# Designing a minibinder against a MafI family immunity protein

Our target is a bacterial MafI family immunity protein.

Target sequence: MLKNSNIRLVKVIIDLAIFLEFTSEELLNPDSAIETMEQMAAELQLLNDDEKQEVIKLFQDLSDNYTGEAYDYVKGLPEFLGLI

Starting binder sequence: ESLEERVQRRMREVLTTERAREILIELGILEPGKESSRAIKRIVRYVRLAARRIIEGMSDEELEELLDEEVLDGFFYNIIEANADEFRAELEAQ

Every structure and outcome we discuss is a computed prediction, with no experiment to confirm it.

## 1. R42V+R48W+R52Y

For this binder, R42V+R48W+R52Y greatly hinders predicted binding compared with the starting design. These arginines sit on the binder's third helix, where R42 forms a salt bridge with target E21, and R48 and R52 with target E38. The tryptophan rests against target I34 and E38, but the valine and tyrosine hardly reach their partners. Binder R45 picks up a bridge to E38, apparently too little compensation, so we keep the starting design.

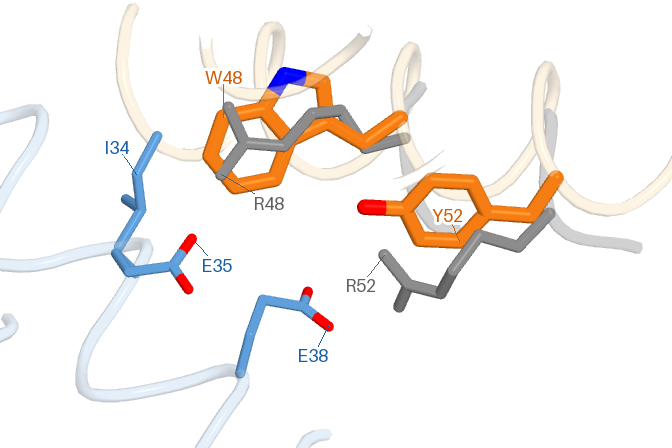
R48W+R52Y near target I34, E35 and E38, with old side chains gray, new ones orange and target residues blue. Here and below, any dashes link polar atoms that lie close in one sampled model; the discussion ignores those that don't recur across predictions.

## 2. R21L+S37L+R48Q

If we introduce R21L+S37L+R48Q, what we see is much looser predicted binding. Binder R21, on the second helix, pairs with target E25, which binder S37 also touches, while R48 pairs with target E38. The variant cannot be placed reliably on the target, so we can only suspect that losing positive charge is to blame.

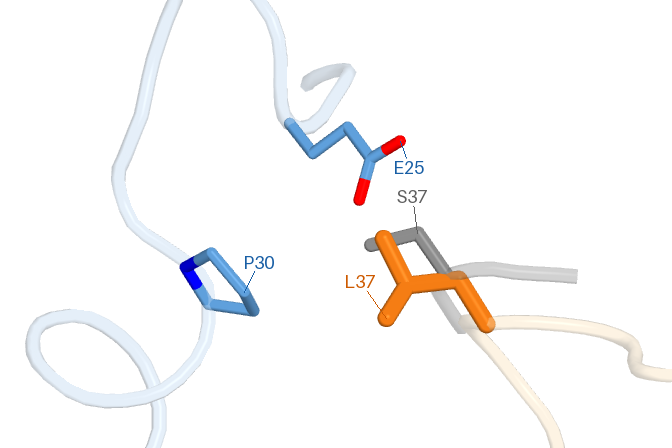
S37L on the binder, with target E25 and P30.

## 3. T17I+R21K+K41R

Due to T17I+R21K+K41R, the modelled interaction is badly undermined. Isoleucine at binder position 17 reaches target I34 but gives up threonine's side-chain hydrogen bond to target D31. Binder K21 no longer holds target E25, and R41 keeps lysine's hydrogen bond to the target backbone at E21 while losing the one at L20. The charge is unchanged, which suggests that side-chain shape matters too.

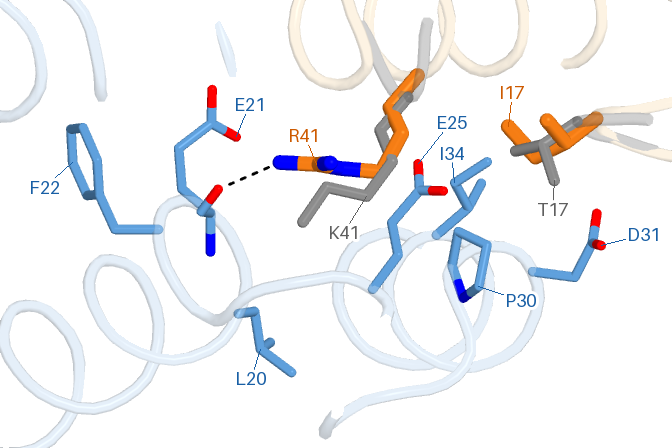
K41R+T17I, with target residues including L20, E21, P30, D31 and I34.

## 4. R21H+S37G+R38E

R21H+S37G+R38E leaves the binder's predicted hold on the target far looser than that of the best design so far. Binder R38 lies against target F22 and bridges to E21 and E69, whereas glutamate only grazes that region, plausibly repelled by its acids. Binder H21 and G37 both lose touch with target E25, and glycine may also loosen the helix.

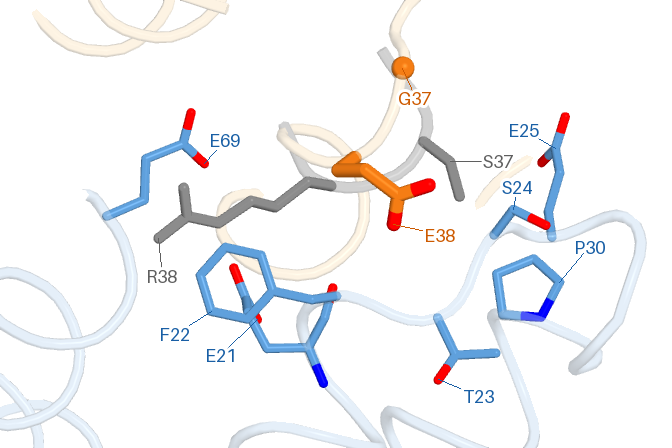
R38E+S37G, with target residues including E21, F22, E25 and E69.

## 5. R21F+R38K+R48K

Consider R21F+R38K+R48K, which is predicted to worsen binding sharply. Phenylalanine cannot replace the salt bridge to target E25. The lysines keep their charge, but lack the broad guanidinium group that arginine offers to target E21, E69 and E38. No trustworthy bound arrangement emerges, so contacts cannot tell us which loss matters.

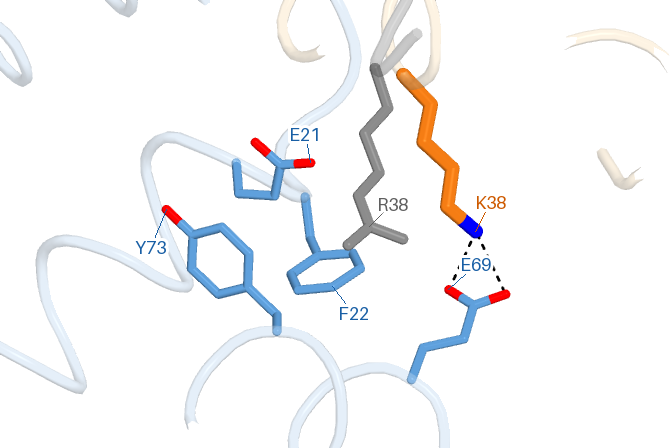
R38K, with target E21, F22, E69 and Y73.

## 6. K41Y+V44Y+R45M

Computed binding strength for the K41Y+V44Y+R45M variant seems far lower than for the best design so far. In that design, binder K41 and V44 meet target I34, and K41 and R45 hydrogen bond to the target's backbone. The tyrosines might crowd this patch, but that is a guess, since the variant's placement is uncertain.

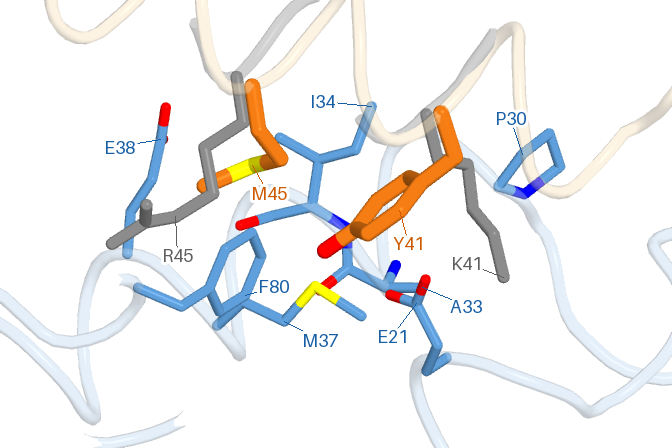
K41Y+R45M laid onto the earlier design's pose, with target residues including P30, I34, M37 and F80.

## 7. R12L+K41S+R42F

For this binder, R12L+K41S+R42F is expected to hinder binding severely. Binder R12, on the first helix, pairs with target E35, and R42 with target E21. Their replacements carry no charge, and serine is probably too short to reach the target backbone as K41 does. We have no dependable model of the new contacts.

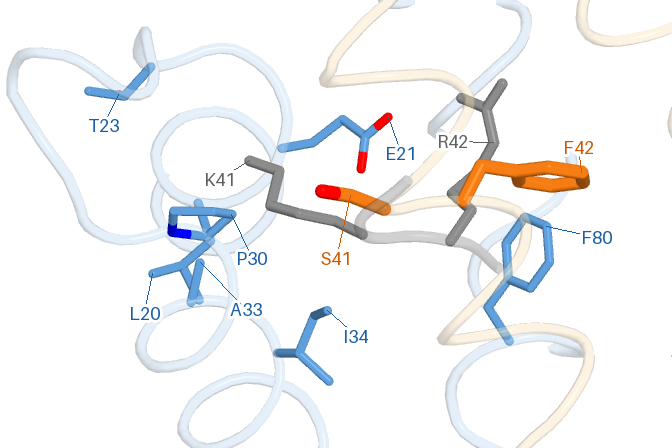
K41S+R42F, with target residues including L20, E21, I34 and F80.

## 8. T17I+K41P+R48V

If we introduce T17I+K41P+R48V, we see far looser predicted binding, with no settled position on the target. The substitutions remove the hydroxyl that meets target D31, the amine that meets the backbone of target L20 and E21, and a charge facing target E38. Proline within the binder's third helix may also distort it.

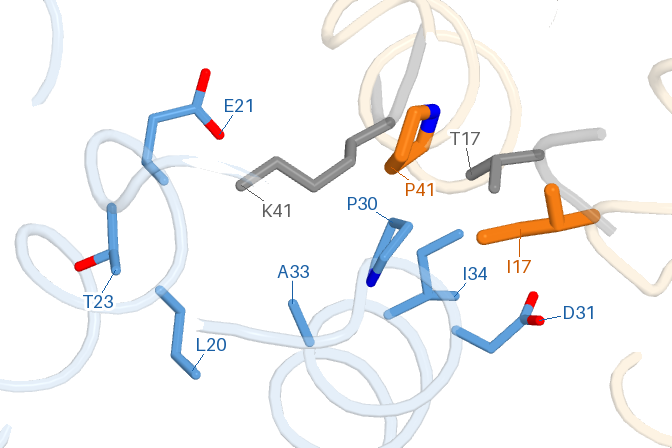
K41P+T17I, with target residues including L20, E21, P30 and D31.

## 9. K41V+R45Y+R48Y

Due to K41V+R45Y+R48Y, the predicted interaction is strongly undermined. Binder Y45 keeps arginine's contacts and adds target M37, while binder Y46 comes against target F80. But V41 and Y48 hold only target I34, so lysine's backbone hydrogen bonds and the R48 salt bridge disappear, as does the bridge from binder R21 to target E25. The added packing seems not to cover these polar losses.

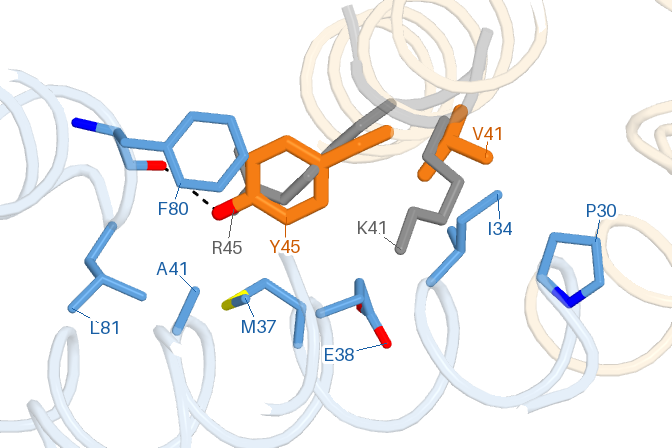
R45Y+K41V, with target residues including I34, M37, E38 and F80.

## 10. R42K+R45K+R48Q

R42K+R45K+R48Q leaves the modelled hold much looser than that of the best design so far. Binder K42 loses target E21, K45 touches only target F80 and no longer bonds to its backbone, and Q48 merely brushes target I34 and E38. Binder R12 also loses its bridge to target E35. These shorter side chains may simply lack arginine's reach.

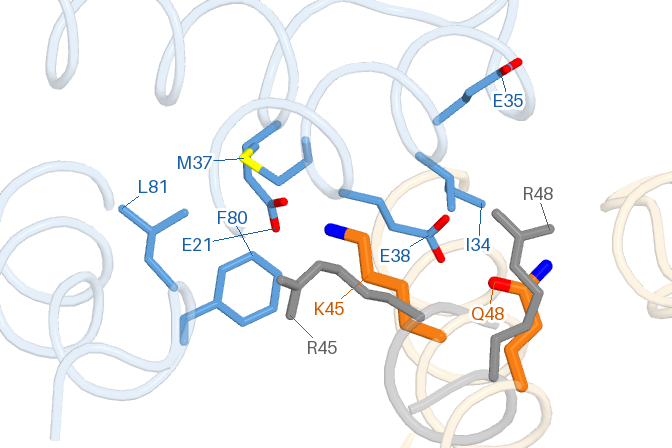
R45K+R48Q, with target residues including I34, E35, E38 and F80.

## 11. R12Y+K41Y+R45F

Consider R12Y+K41Y+R45F, which worsens predicted binding by a wide margin. The rings all find partners: binder Y12 meets target E35, Y41 meets target E21, A33, I34 and F80, and F45 spreads across target I34, M37, E38 and F80. Yet the hydrogen bonds from positions 41 and 45 vanish, along with the bridges from binder R12, R21 and R38 to target E35, E25 and E21, respectively. Broader packing appears a poor exchange for so much polar contact.

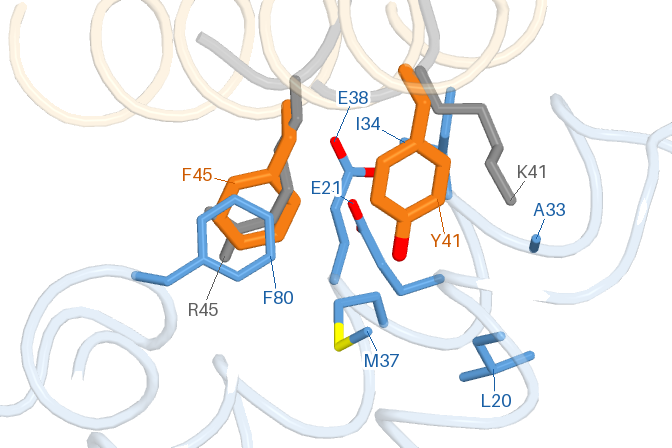
K41Y+R45F, with target residues including E21, A33, I34, M37 and F80.

## 12. S37E+R38K+R52D

Predicted binding strength for the S37E+R38K+R52D variant seems much lower than for the best design so far. Binder E37 puts a negative charge beside target E25. Binder K38 keeps target F22 and E69 but lets go of E21, and D52 loses the bridge to target E38. Adding acids opposite an acidic surface is a likely part of the cost.

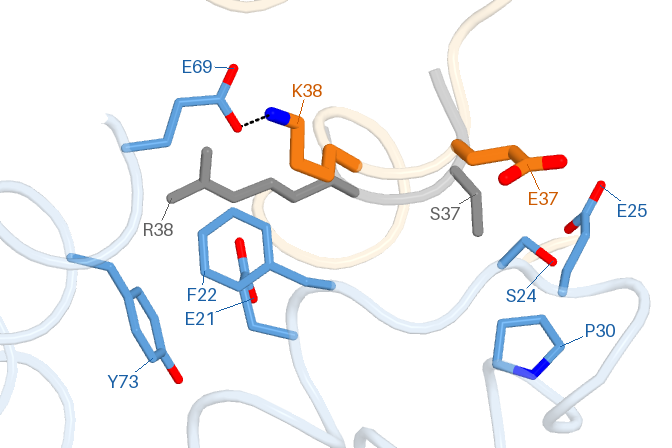
R38K+S37E, with target residues including E21, F22, E25 and E69.

## 13. R42E+R48Y+R52E

For this binder, R42E+R48Y+R52E hinders predicted binding. Binder E42 and E52 now face like charges at target E21 and E38, Y48 trades a salt bridge for packing against target I34 and E38, and binder R12 shifts from target E35 to E38. The drop is plain but smaller than the earlier ones, which the contacts do not readily explain. The starting design is still the best design so far.

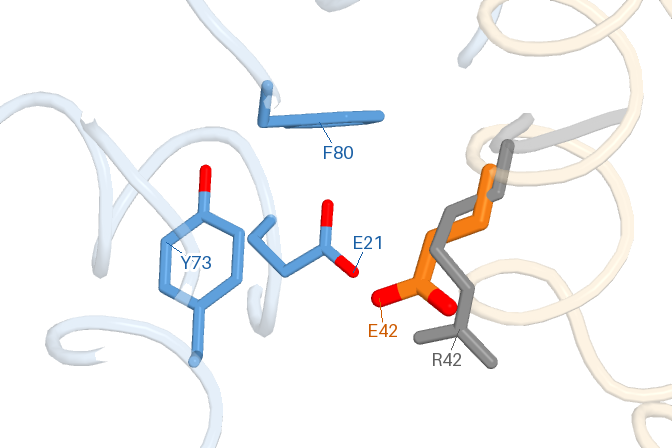
R42E, with target E21, Y73 and F80.

## 14. T17V+R45F+V71I

Due to T17V+R45F+V71I, the predicted interaction is reinforced, and we carry all three substitutions forward. Binder V17, about the size of threonine, loses the hydroxyl's bond to target D31 but keeps the backbone hydrogen bond and the packing against P30 and D31. Binder F45 gives up its bond to the backbone of target F80 and lies against M37, E38 and F80, while neighboring binder Y46 joins it on F80. Position 71, on the binder's fifth helix, makes no lasting target contact before or after.

An aromatic ring plausibly suits the nonpolar M37 and F80 patch. Variants 9 and 11 also put a ring here, but among other changes they replace K41, which this variant keeps. Still, we cannot credit any one substitution.

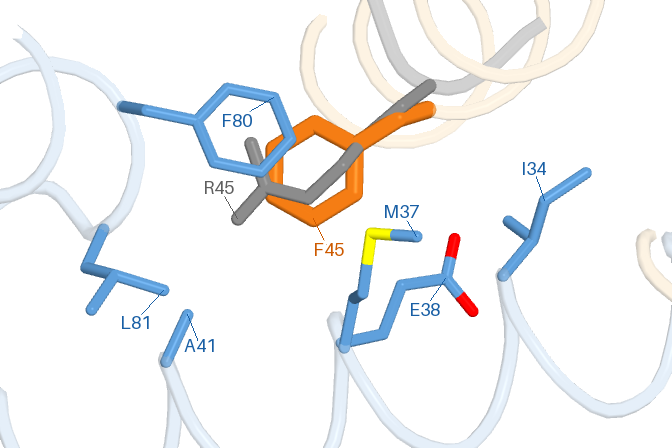
R45F, with target residues including I34, M37, E38 and F80.

## 15. R38Y+R42Y+R48L

R38Y+R42Y+R48L leaves the computed hold far looser than that of the best design so far, now variant 14. These binder arginines supply salt bridges to target E21, E69 and E38, which tyrosine and leucine cannot form. That is the likely cost, although the complex is too uncertain for us to read its new contacts.

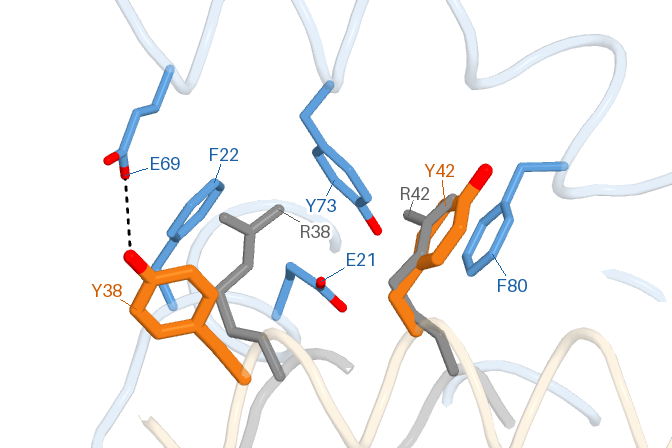
R38Y+R42Y, with target E21, F22, E69, Y73 and F80.

## 16. V17I+K41W+Y46F

Consider V17I+K41W+Y46F, which is expected to worsen binding greatly. Binder position 17 grows slightly beside target P30 and D31, and position 46 loses a hydroxyl beside target F80. Tryptophan is the most drastic change, replacing the slender lysine that reaches the target's backbone. We may suspect it most, but without a reliable bound structure the cause stays open.

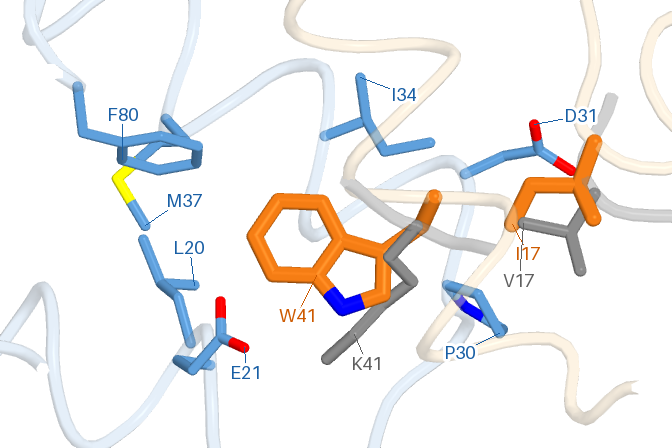
K41W+V17I, with target residues including L20, E21, P30, D31 and I34.

## 17. R38Q+K41I+Y46E

Modelled binding strength for the R38Q+K41I+Y46E variant seems far lower than for the best design so far. Binder Q38 stays on target F22 and bonds to the backbone of E21, but forms no salt bridges. Binder I41 keeps target P30 and I34 without lysine's hydrogen bonds, and E46 sets an acid against target F80. Much of the packing survives, which points to charge and hydrogen bonding as the missing pieces.

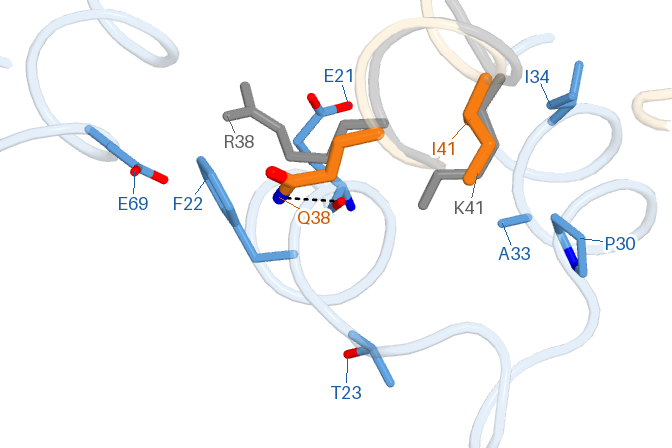
K41I+R38Q, with target residues including E21, F22, P30, I34 and E69.

## 18. S37P+I54Q+I55M

For this binder, S37P+I54Q+I55M helps predicted binding, and we keep all three substitutions. In variant 14, binder S37 only skims target E25, whereas proline sits against it. This position lies near the start of the third helix, where proline is often tolerated and may steady the backbone. Binder positions 54 and 55, further along that helix, have no persistent target contact in either design. They could act through the fold, so the gain belongs to the set.

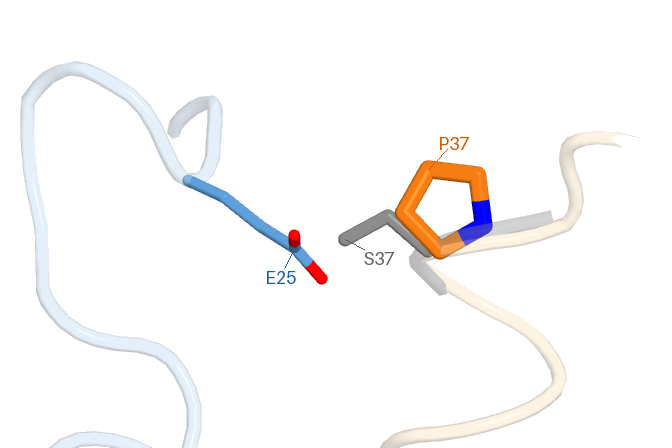
S37P on the binder, with target E25.

## What this target wants from a binder

The best design overall carries T17V+S37P+R45F+I54Q+I55M+V71I. It is predicted to bind far better than the starting design, with a confidently modelled interface.

Final binder sequence: ESLEERVQRRMREVLTVERAREILIELGILEPGKESPRAIKRIVFYVRLAARRQMEGMSDEELEELLDEEILDGFFYNIIEANADEFRAELEAQ

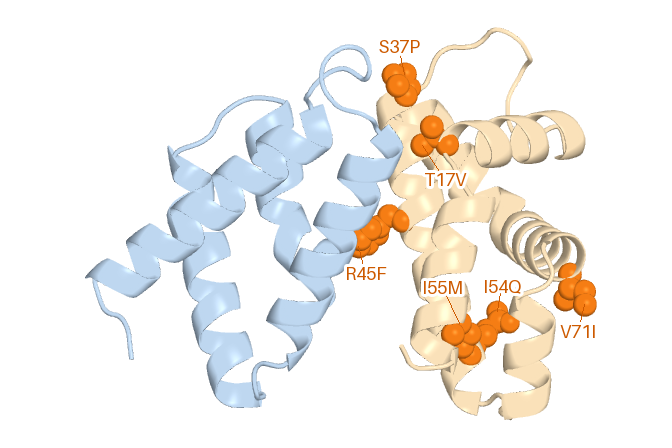
The final complex, with the target pale blue, the binder pale orange and side chains that differ from the start as orange spheres.

The predictions favor a positively charged binder face against this acidic surface. They favor arginine at binder position 12 for target E35, at 38 for target E21 and E69, at 42 for target E21, and at 48 and 52 for target E38. At position 41 they favor lysine, whose chain lies along target P30 and I34 while its tip bonds to the backbone of L20 and E21. Every variant replacing it fares far worse, though always with other substitutions present.

Among these charges, the favored design places small nonpolar side chains: V17 against target P30 and D31, V44 against target I34, and P37 against target E25. Its aromatic F45 covers target M37 and F80, with binder Y46 also on F80.

The predictions argue against acids facing the target's glutamates, against shortening the bridging arginines to lysine or glutamine, and against trading salt bridges or K41 for bulk. Because substitutions always come in groups here, each preference is an inference. Taken together, they favor adding nonpolar contact while the main charged contacts stay in place.